# Reshaping a nanobody against a bacterial FMN-binding domain

A phenylalanine at the end of a helix was the only aromatic residue in this binding site. Beyond it ran a loop of glycines, hydrophobic residues and acidic side chains. The target was a bacterial FMN-binding domain-containing protein, and the binder was a 125-residue nanobody.

Target sequence: MSRLFPDARDYRTVALPLSAEKRDRIEERTGEEILPGQREEYQYYEMLNRDGVVIGYTQAVTQRGEFGAIEFVFGMDTTHTINTIYIQRARERDRTFRQDEFLETFVGLGIEGIDTLEDPAGEDATIATTGVTVGVRKALVSFEELVLAD

Starting nanobody: DVQLVESGGGSVQAGGSLRLSCAASGKTSSIQTMGWFRQAPGKEREGVAAGWVGGDYTYYADSVKGRFTVSLDNAENTVYLQMNSLKPEDTALYYCAASRRYLKGEIEPSDFKYWGQGTQVTVSS

Here is the predicted structure of the unmutated complex.
Amino acid sequence: MSRLFPDARDYRTVALPLSAEKRDRIEERTGEEILPGQREEYQYYEMLNRDGVVIGYTQAVTQRGEFGAIEFVFGMDTTHTINTIYIQRARERDRTFRQDEFLETFVGLGIEGIDTLEDPAGEDATIATTGVTVGVRKALVSFEELVLAD
Amino acid sequence: DVQLVESGGGSVQAGGSLRLSCAASGKTSSIQTMGWFRQAPGKEREGVAAGWVGGDYTYYADSVKGRFTVSLDNAENTVYLQMNSLKPEDTALYYCAASRRYLKGEIEPSDFKYWGQGTQVTVSS
């Protein structure tokens, strides 16, 4: 899986408990409910180069789709800015959310841009494009609240 | 697709002001960054200013900081460049550009997919 981090040699799984207080803040900030299977633990990956240095972060995100779960993965560099995103698994029939034209629009987004995020498909929005957009927003807010918060 | 149309160029004496506009049309929901480049005769095209559509982020080249202001009207998908305290060195063809990516820091032409035709700004001494 070199799509996200071609220089990575290893990774480390980080699992953080998701308290009711943090869950409430994330839902308030995003306007979206955390899915039932995601309410107790937040998980992300630290990507390590051959020297064991963290060179970025990976998040695997699951959202509801019309025909099942939409599973996608994105990476952030060490400035917490999205550098890549791809669809890992989905049964949706439309192609828009899988296209580089759509997925590229999330590249460069970081914590400071969360509130600007709207579905880049616009009038062509589908359940899947909206699902990916919501998933990115929730993942970034969760990272800020659970990993970066002081 | 996306089309960009600049306006507001012209001639002005040093110390004067001009306001450039760039309207985006087409599938603009995919545009995340809009900005301005300029190219003087015999020089390479250089980034001037940029901002995020719908956000507060802005970038300015050092040569224009404090004199130029970029602003975006999200409802109209229009970016403006207010140019104050103009100098003869600001004389150039000014291009509007747009990217599907969120761009930070110094902008390069290769970061942008969509371009306007350019509008001439001439500053006389």
């Amino acid at each position: 899986m070199s799509r996200l981090f071609p220089d990575a040699r290893d990774y480390r799984t980080v699992a953080l408990p998701l308290s009711a207080e943090k869950r409430d803040r994330i839902e308030e900030r995003t306007g979206e409910e955390i899915l039932p299977g995601q309410r107790e633990e937040y998980q992300y990956y630290e990507m390590l180069n051959r020297d064991g240095v963290v060179i970025g972060y990976t998040q695997a995100v699951t959202q509801r789709g019309e025909f099942g779960a939409i599973e996608f993965v994105f990476g952030m560099d060490t400035t917490h800015t999205i550098n890549t995103i791809y669809i890992q698994r989905a049964r949706e029939r439309d192609r828009t959310f899988r296209q580089d034209e759509f997925l590229e629009t999330f590249v460069g987004l970081g914590i400071e841009g969360i509130d600007t995020l709207e579905d880049p498909a616009g009038e062509d929005a589908t359940i899947a494009t909206t699902g990916v957009t919501v998933g990115v927003r929730k993942a970034l807010v969760s990272f800020e609240e659970l990993v970066l918060a002081d | 697709d996306v089309q960009l149309v600049e306006s507001g160029g012209g001639s002005v004496q040093a110390g004067g002001s001009l306001r450039l506009s760039c309207a985006a049309s087409g599938k603009t929901s995919s545009i995340q960054t809009m900005g301005w480049f300029r190219q003087a005769p015999g020089k390479e095209r250089e980034g001037v200013a940029a901002g995020w559509v719908g956000g507060d982020y802005t970038y300015y080249a050092d040569s224009v900081k404090g004199r130029f202001t970029v602003s975006l009207d999200n409802a109209e998908n229009t970016v403006y460049l207010q140019m104050n305290s103009l100098k003869p060195e600001d004389t150039a063809l000014y291009y509007c550009a747009a990217s599907r990516r969120y761009l930070k820091g110094e902008i390069e032409p290769s970061d942008f997919k969509y371009w306007g035709q350019g509008t001439q700004v001439t500053v006389s001494s």

All structures here were modelled, and every verdict on binding came from a prediction rather than a measurement. Residues are numbered sequentially along each chain, not by an antibody scheme.

Each mutant was built from, and compared with, the best design so far, called the working design. At the start, all three of the nanobody's binding loops (CDR1, CDR2 and CDR3) touched the target.

## CDR3 at the helix end, CDR2 along the loop

The first swap was Y102I in CDR3. The binder's Tyr102 lay against the target's Gly108 and Leu109 and shared a backbone hydrogen bond with Val107. Isoleucine was predicted to destabilize the complex. The mutant could not be placed reliably on the target, so no contacts were available to explain the loss.

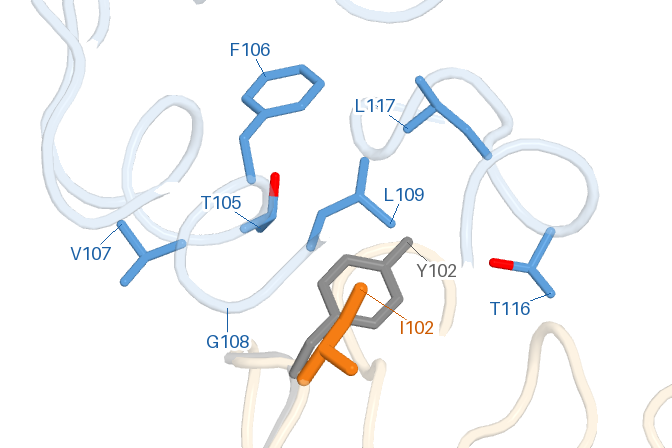
Y102I laid onto the earlier pose, with the old side chain in gray, the new one in orange and target residues including Val107, Gly108 and Leu109 in blue. Each close-up shows one of several predicted models, with close polar atoms joined by dashes; the discussion ignores those that don't recur across predictions.

In CDR2, G54R replaced a glycine that only grazed the target's Thr116. This swap was predicted to stabilize the complex greatly, and it entered the working design. Arg54 hydrogen-bonded to Thr116 through its backbone and rested against the target's Glu118. A long, positively charged side chain probably suited this acidic stretch, although no salt bridge appeared.

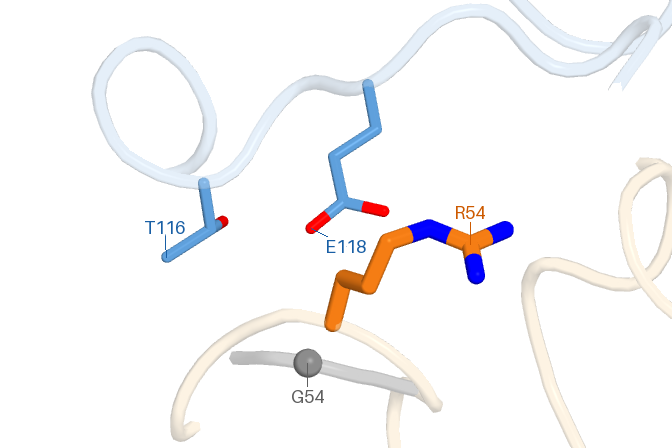
G54R beside the target's Thr116 and Glu118.

Y102F removed the hydroxyl from Tyr102, which now touched the target's Phe106 as well as its earlier partners. The prediction was a much less stable complex. Phe102 kept the contacts with Val107, Gly108 and Leu109 but lost Phe106, while the binder's Arg100 gained a hydrogen bond to the target's Glu101 backbone. The hydroxyl may have helped seat the ring, but these small changes did not fully explain so large a drop.

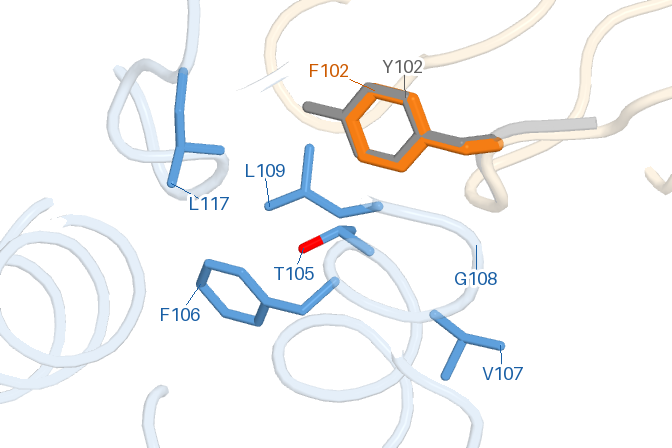
Y102F with the target's Phe106, Val107, Gly108 and Leu109.

Y102I was then made with Arg54 present, replacing the same ring against the target's Phe106, Gly108 and Leu109. It was predicted to destabilize the complex severely. No dependable binding geometry emerged, though a short, branched side chain may have been unable to cover the surface that tyrosine covered in this pose.

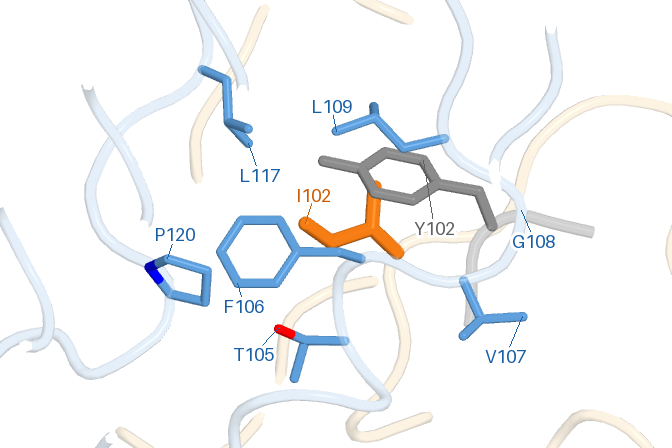
Y102I near the target's Phe106, Leu109, Leu117 and Pro120.

Y102L offered those target residues a leucine, which branches farther from the backbone than isoleucine does. A large predicted destabilization followed, and the nanobody's placement was uncertain. Hydrophobic character alone seemed insufficient to replace tyrosine in this working design.

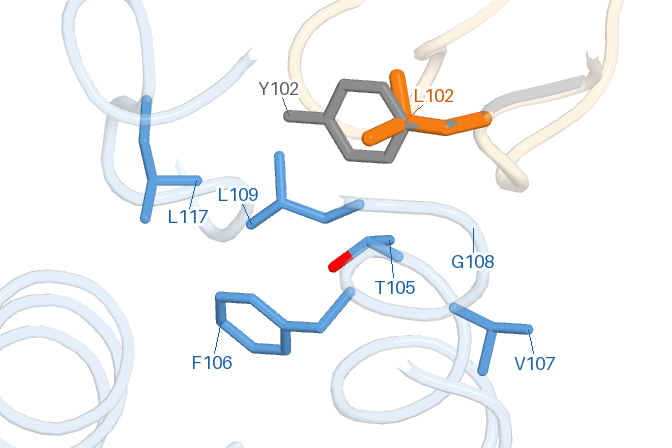
Y102L laid onto the earlier pose, with the target's Phe106, Gly108 and Leu109.

With Y102Q, a flexible polar amide took the ring's place beside the target's Gly108 and Leu109. This too was predicted to leave the complex far less stable, and it gave no trustworthy pose. Taken together, the swaps suggested that this arrangement depended on the whole tyrosine, ring and hydroxyl alike.

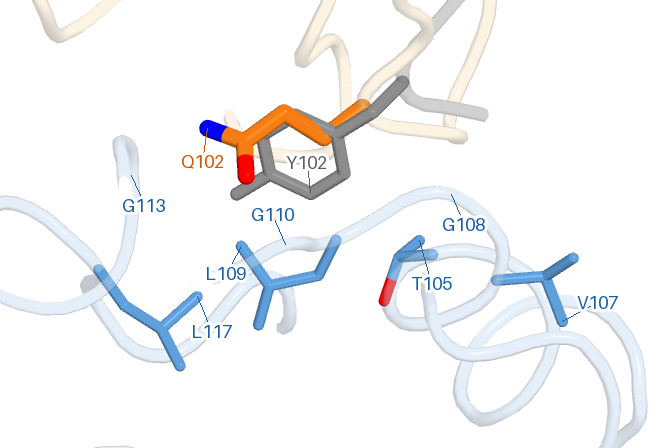
Y102Q among the target's Val107, Gly108, Leu109 and Gly110.

## The flanks of the site, around Thr105, Glu112 and Glu118

Q32R changed a CDR1 glutamine that leaned on the target's Thr105 and hydrogen-bonded to its backbone. Arginine was predicted to destabilize the complex sharply. Its contacts could not be assigned with confidence, but it may have been too long for the space that glutamine occupied.

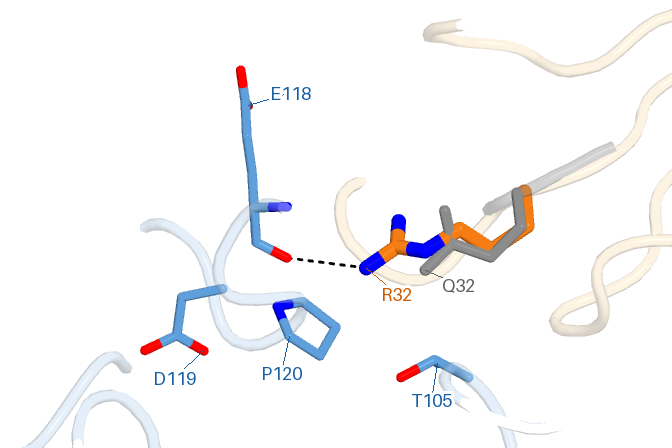
Q32R with the target's Thr105, Glu118, Asp119 and Pro120.

K104S shortened a CDR3 lysine that formed a salt bridge with the target's Glu112 and a hydrogen bond with Thr81. The swap was predicted to stabilize the complex and was carried forward with G54R. Ser104 nestled against the target's Leu109 and Gly110, hydrogen-bonded to the backbones of Gly110 and Glu112, and paired its own backbone with that of Gly108. A small polar residue probably let CDR3 fit more closely along the loop.

The pose also shifted. The binder's Lys27 lost its salt bridge to the target's Asp124, and the binder's Ser29 lost its hydrogen bond to the target's Pro120. On the nanobody, Gln32 moved its hydrogen bond from the Thr105 backbone to that of Pro120, and Trp52 gained contact with Leu109.

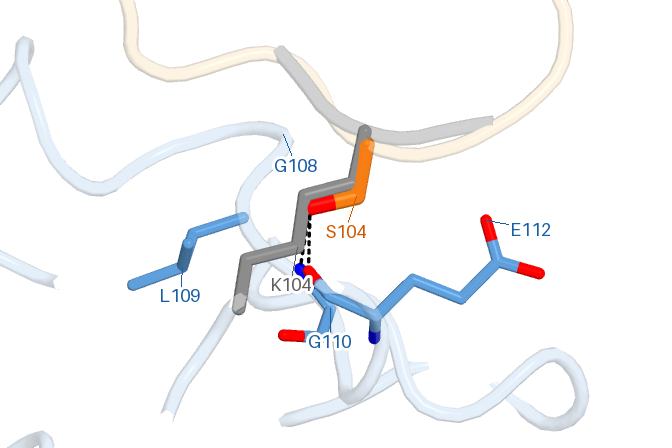
K104S, with the old binder laid onto the new pose, beside the target's Gly108, Leu109, Gly110 and Glu112.

R54Y put an aromatic ring in place of the arginine, which by now lay along the target's Glu118, Pro120 and Gly122. Predicted stability fell steeply. Tyr54 only brushed Glu118, suggesting that this position rewarded arginine's flexible reach or charge more than bulk.

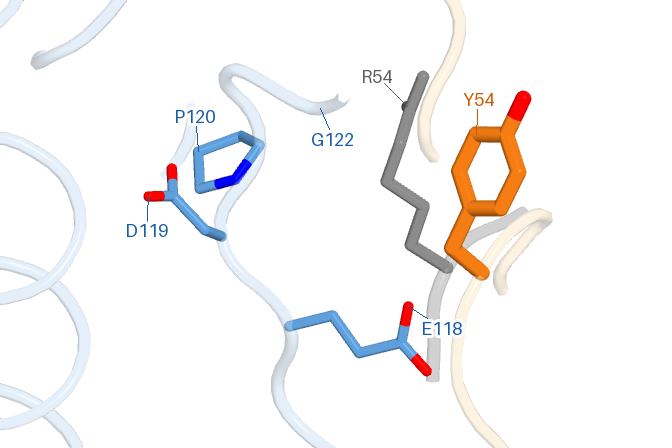
R54Y near the target's Glu118, Pro120 and Gly122.

## CDR3 between the helix and the loop

Y102I was next made in the design carrying Ser104. In the shifted pose, Tyr102 touched the target's Leu109, Leu117 and Pro120, hydrogen-bonded to the Glu118 backbone, and paired its own backbone with those of Thr105 and Leu109. Here the swap was predicted to stabilize the complex greatly, and it joined the working design.

Ile102 kept both backbone pairings and sat against Thr105, Phe106, Leu117 and Pro120, while the binder's Trp52 lost contact with Leu117. The shift had apparently moved position 102 into a largely hydrophobic hollow suited to a compact, branched side chain. A swap that had lost twice could therefore win once its surroundings changed.

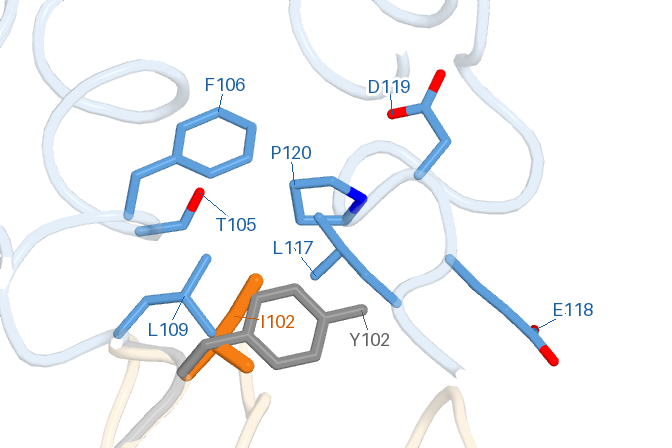
Y102I among the target's Thr105, Phe106, Leu117 and Pro120.

S104H introduced an imidazole ring where serine met the target's Gly108, Leu109, Gly110 and Glu112. It was predicted to destabilize the complex strongly. His104 kept the hydrogen bonds to Gly110 and Glu112 but lost the backbone pairing with Gly108. The binder's Leu103 also left Gly108, and its Arg101 lost a salt bridge to the target's Glu104. Like lysine, histidine was probably too large to let the backbones meet.

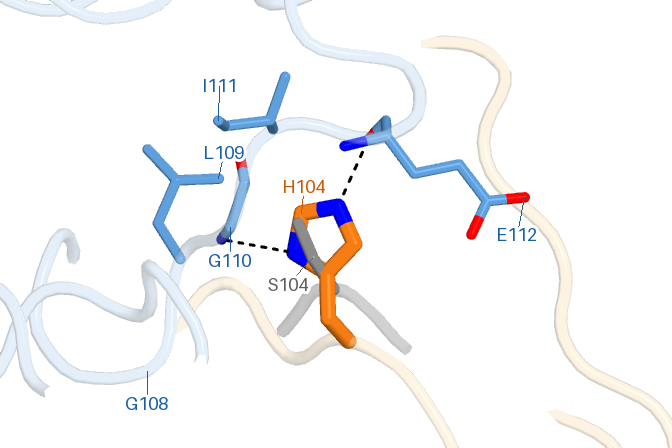
S104H beside the target's loop from Gly108 to Glu112.

I102K placed a charged side chain where isoleucine touched the target's Thr105, Phe106, Leu117 and Pro120. The modelled complex was heavily destabilized, and no credible pose was found. Burying a charge among mostly nonpolar groups was a likely cost, even with acidic residues nearby.

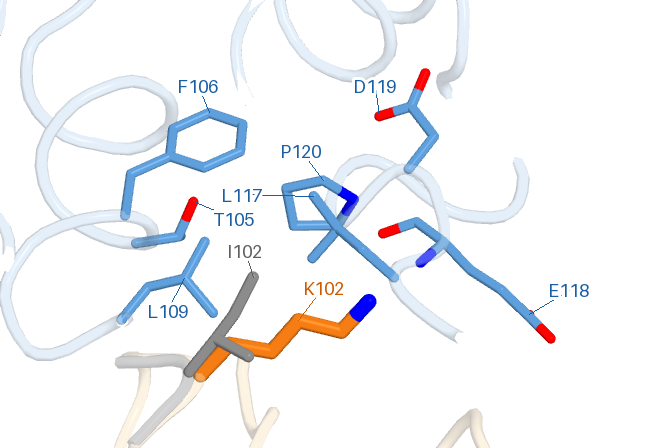
I102K laid onto the earlier pose, with the target's Phe106, Leu117, Glu118 and Pro120.

R100H altered a CDR3 arginine that had begun in a salt bridge with the target's Glu104 but now only skimmed Thr105. Predicted stability was essentially unchanged, so Arg100 stayed. His100 made equally little contact, and the binder's Trp52 regained the target's Leu117. The position was probably tolerant because it now lay at the edge of the interface.

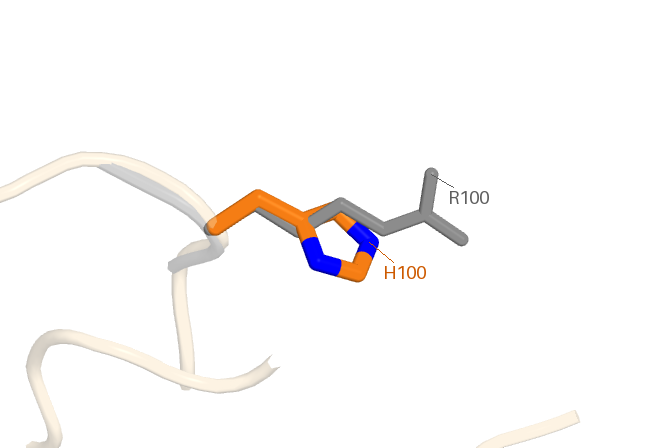
R100H, with no target residue close enough to be drawn.

## Along the target loop from Gly108 to Pro120

G55R added a side chain to a CDR2 glycine that lightly touched the target's Thr116 and Glu118. The swap was predicted to destabilize the complex by a wide margin. Arg55 hydrogen-bonded to Thr116 and the target's Gly113 backbone, but the binder's Trp52 lost Leu109 and Gly113, and its Asp56 lost a backbone hydrogen bond to Thr116. Unlike the arginine next door, this one seemed to gain contacts by displacing its neighbours.

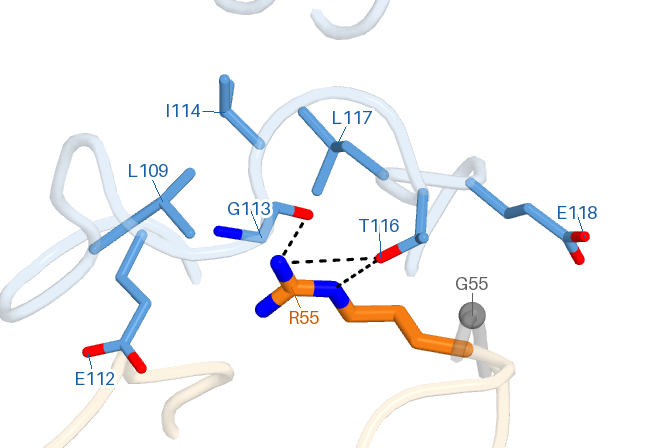
G55R with the target's Gly113, Thr116 and Glu118.

S104G stripped away the serine side chain that lay against the target's Leu109 and Gly110. The complex was predicted to be less stable. Gly104 retained the backbone pairing with the target's Gly108 but lost the packing and the hydrogen bonds to Gly110 and Glu112. Small size thus appeared to be only part of serine's value, with its hydroxyl likely contributing too.

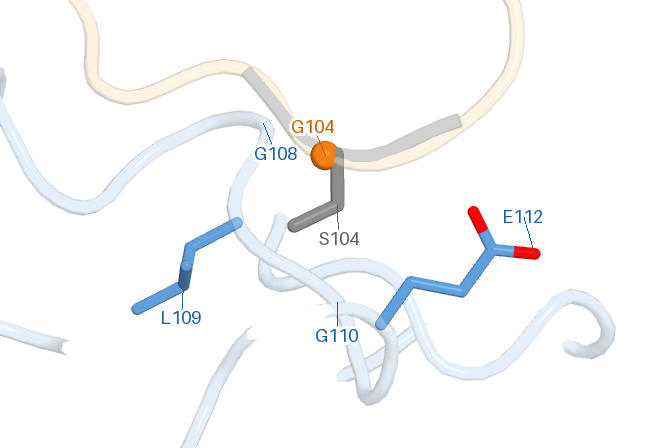
S104G beside the target's Gly108, Leu109, Gly110 and Glu112.

In CDR1, Q32F replaced the glutamine that touched the target's Thr105 and Pro120 and hydrogen-bonded to the proline's backbone. Phenylalanine brought a large predicted destabilization. It still rested on Pro120 but lost Thr105 and the hydrogen bond, and new contacts elsewhere did not compensate. Since arginine had also fared badly, the position seemed to prefer a hydrogen-bond donor of moderate size.

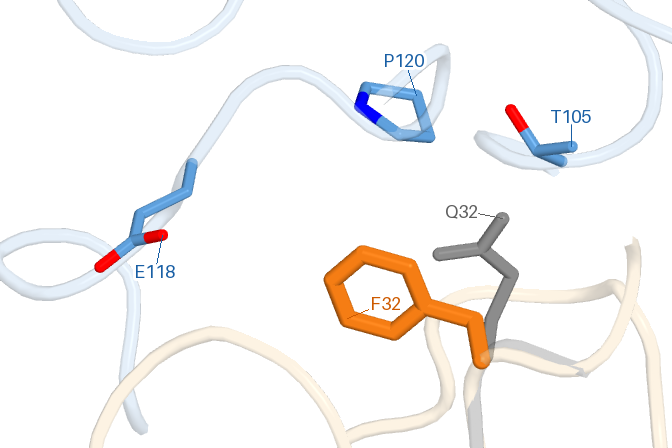
Q32F near the target's Thr105, Glu118 and Pro120.

W52Y exchanged the CDR2 tryptophan, which covered the target's Leu109 and Gly113, for a smaller aromatic residue. This was predicted to destabilize the complex greatly. Tyr52 reached only Gly113, the binder's Asp56 came away from the target's Thr116, and Ser104 in CDR3 lost its hydrogen bond to the target's Glu112. The broad indole probably supported the neighbouring contacts as well as making its own.

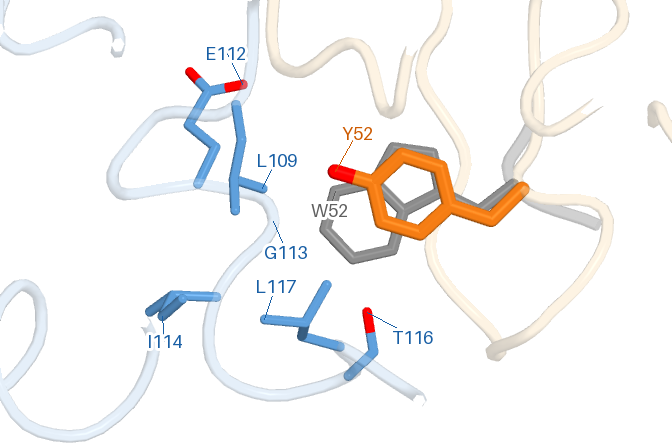
W52Y with the target's Leu109, Glu112, Gly113 and Thr116.

L103S put a small polar residue in place of the CDR3 leucine resting on the target's Gly108. A less stable complex was predicted. Ser103 scarcely reached Gly108. Glycine leaves its backbone exposed, and leucine had probably been large enough to cover it.

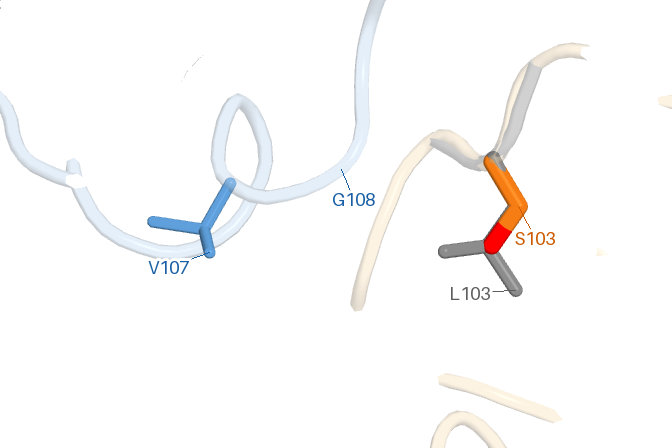
L103S beside the target's Val107 and Gly108.

## The whole interface

The best design overall carried G54R, K104S and Y102I. It was predicted to form a far more stable complex than the starting nanobody, and its interface was modelled with confidence.

Final nanobody: DVQLVESGGGSVQAGGSLRLSCAASGKTSSIQTMGWFRQAPGKEREGVAAGWVRGDYTYYADSVKGRFTVSLDNAENTVYLQMNSLKPEDTALYYCAASRRILSGEIEPSDFKYWGQGTQVTVSS

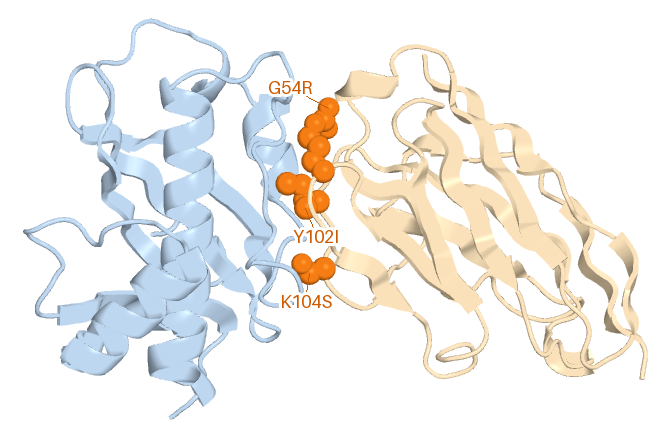
The final complex, with the target in pale blue, the binder in pale orange and the side chains changed by G54R, Y102I and K104S as orange spheres.

Against this target, the predictions favored a CDR3 whose backbone paired with the target's at Thr105, Gly108 and Leu109. That arrangement called for a small, hydroxyl-bearing serine at binder position 104, a leucine at 103, and a branched hydrophobic isoleucine at 102, set against the target's Phe106, Leu117 and Pro120. Isoleucine was favored only after Ser104 was in place and the pose had shifted; before that, tyrosine beat every replacement tried.

Around this core, the predictions favored a broad aromatic residue at binder position 52, a long positively charged one at 54, glycine at 55 and a hydrogen-bonding amide at 32. The binder's Asp56, Tyr57, Arg101 and Gly105 also made contacts but were never varied, while position 100 tolerated histidine. The changes to avoid were a charge at 102, bulk at 55 or 104, arginine or phenylalanine at 32, tyrosine at 54, and the trimming of Trp52, Leu103 or Ser104. Although the site was acidic, adding positive charge helped only at 54, and elsewhere the predictions favored close fit and hydrogen bonds to the target's backbone.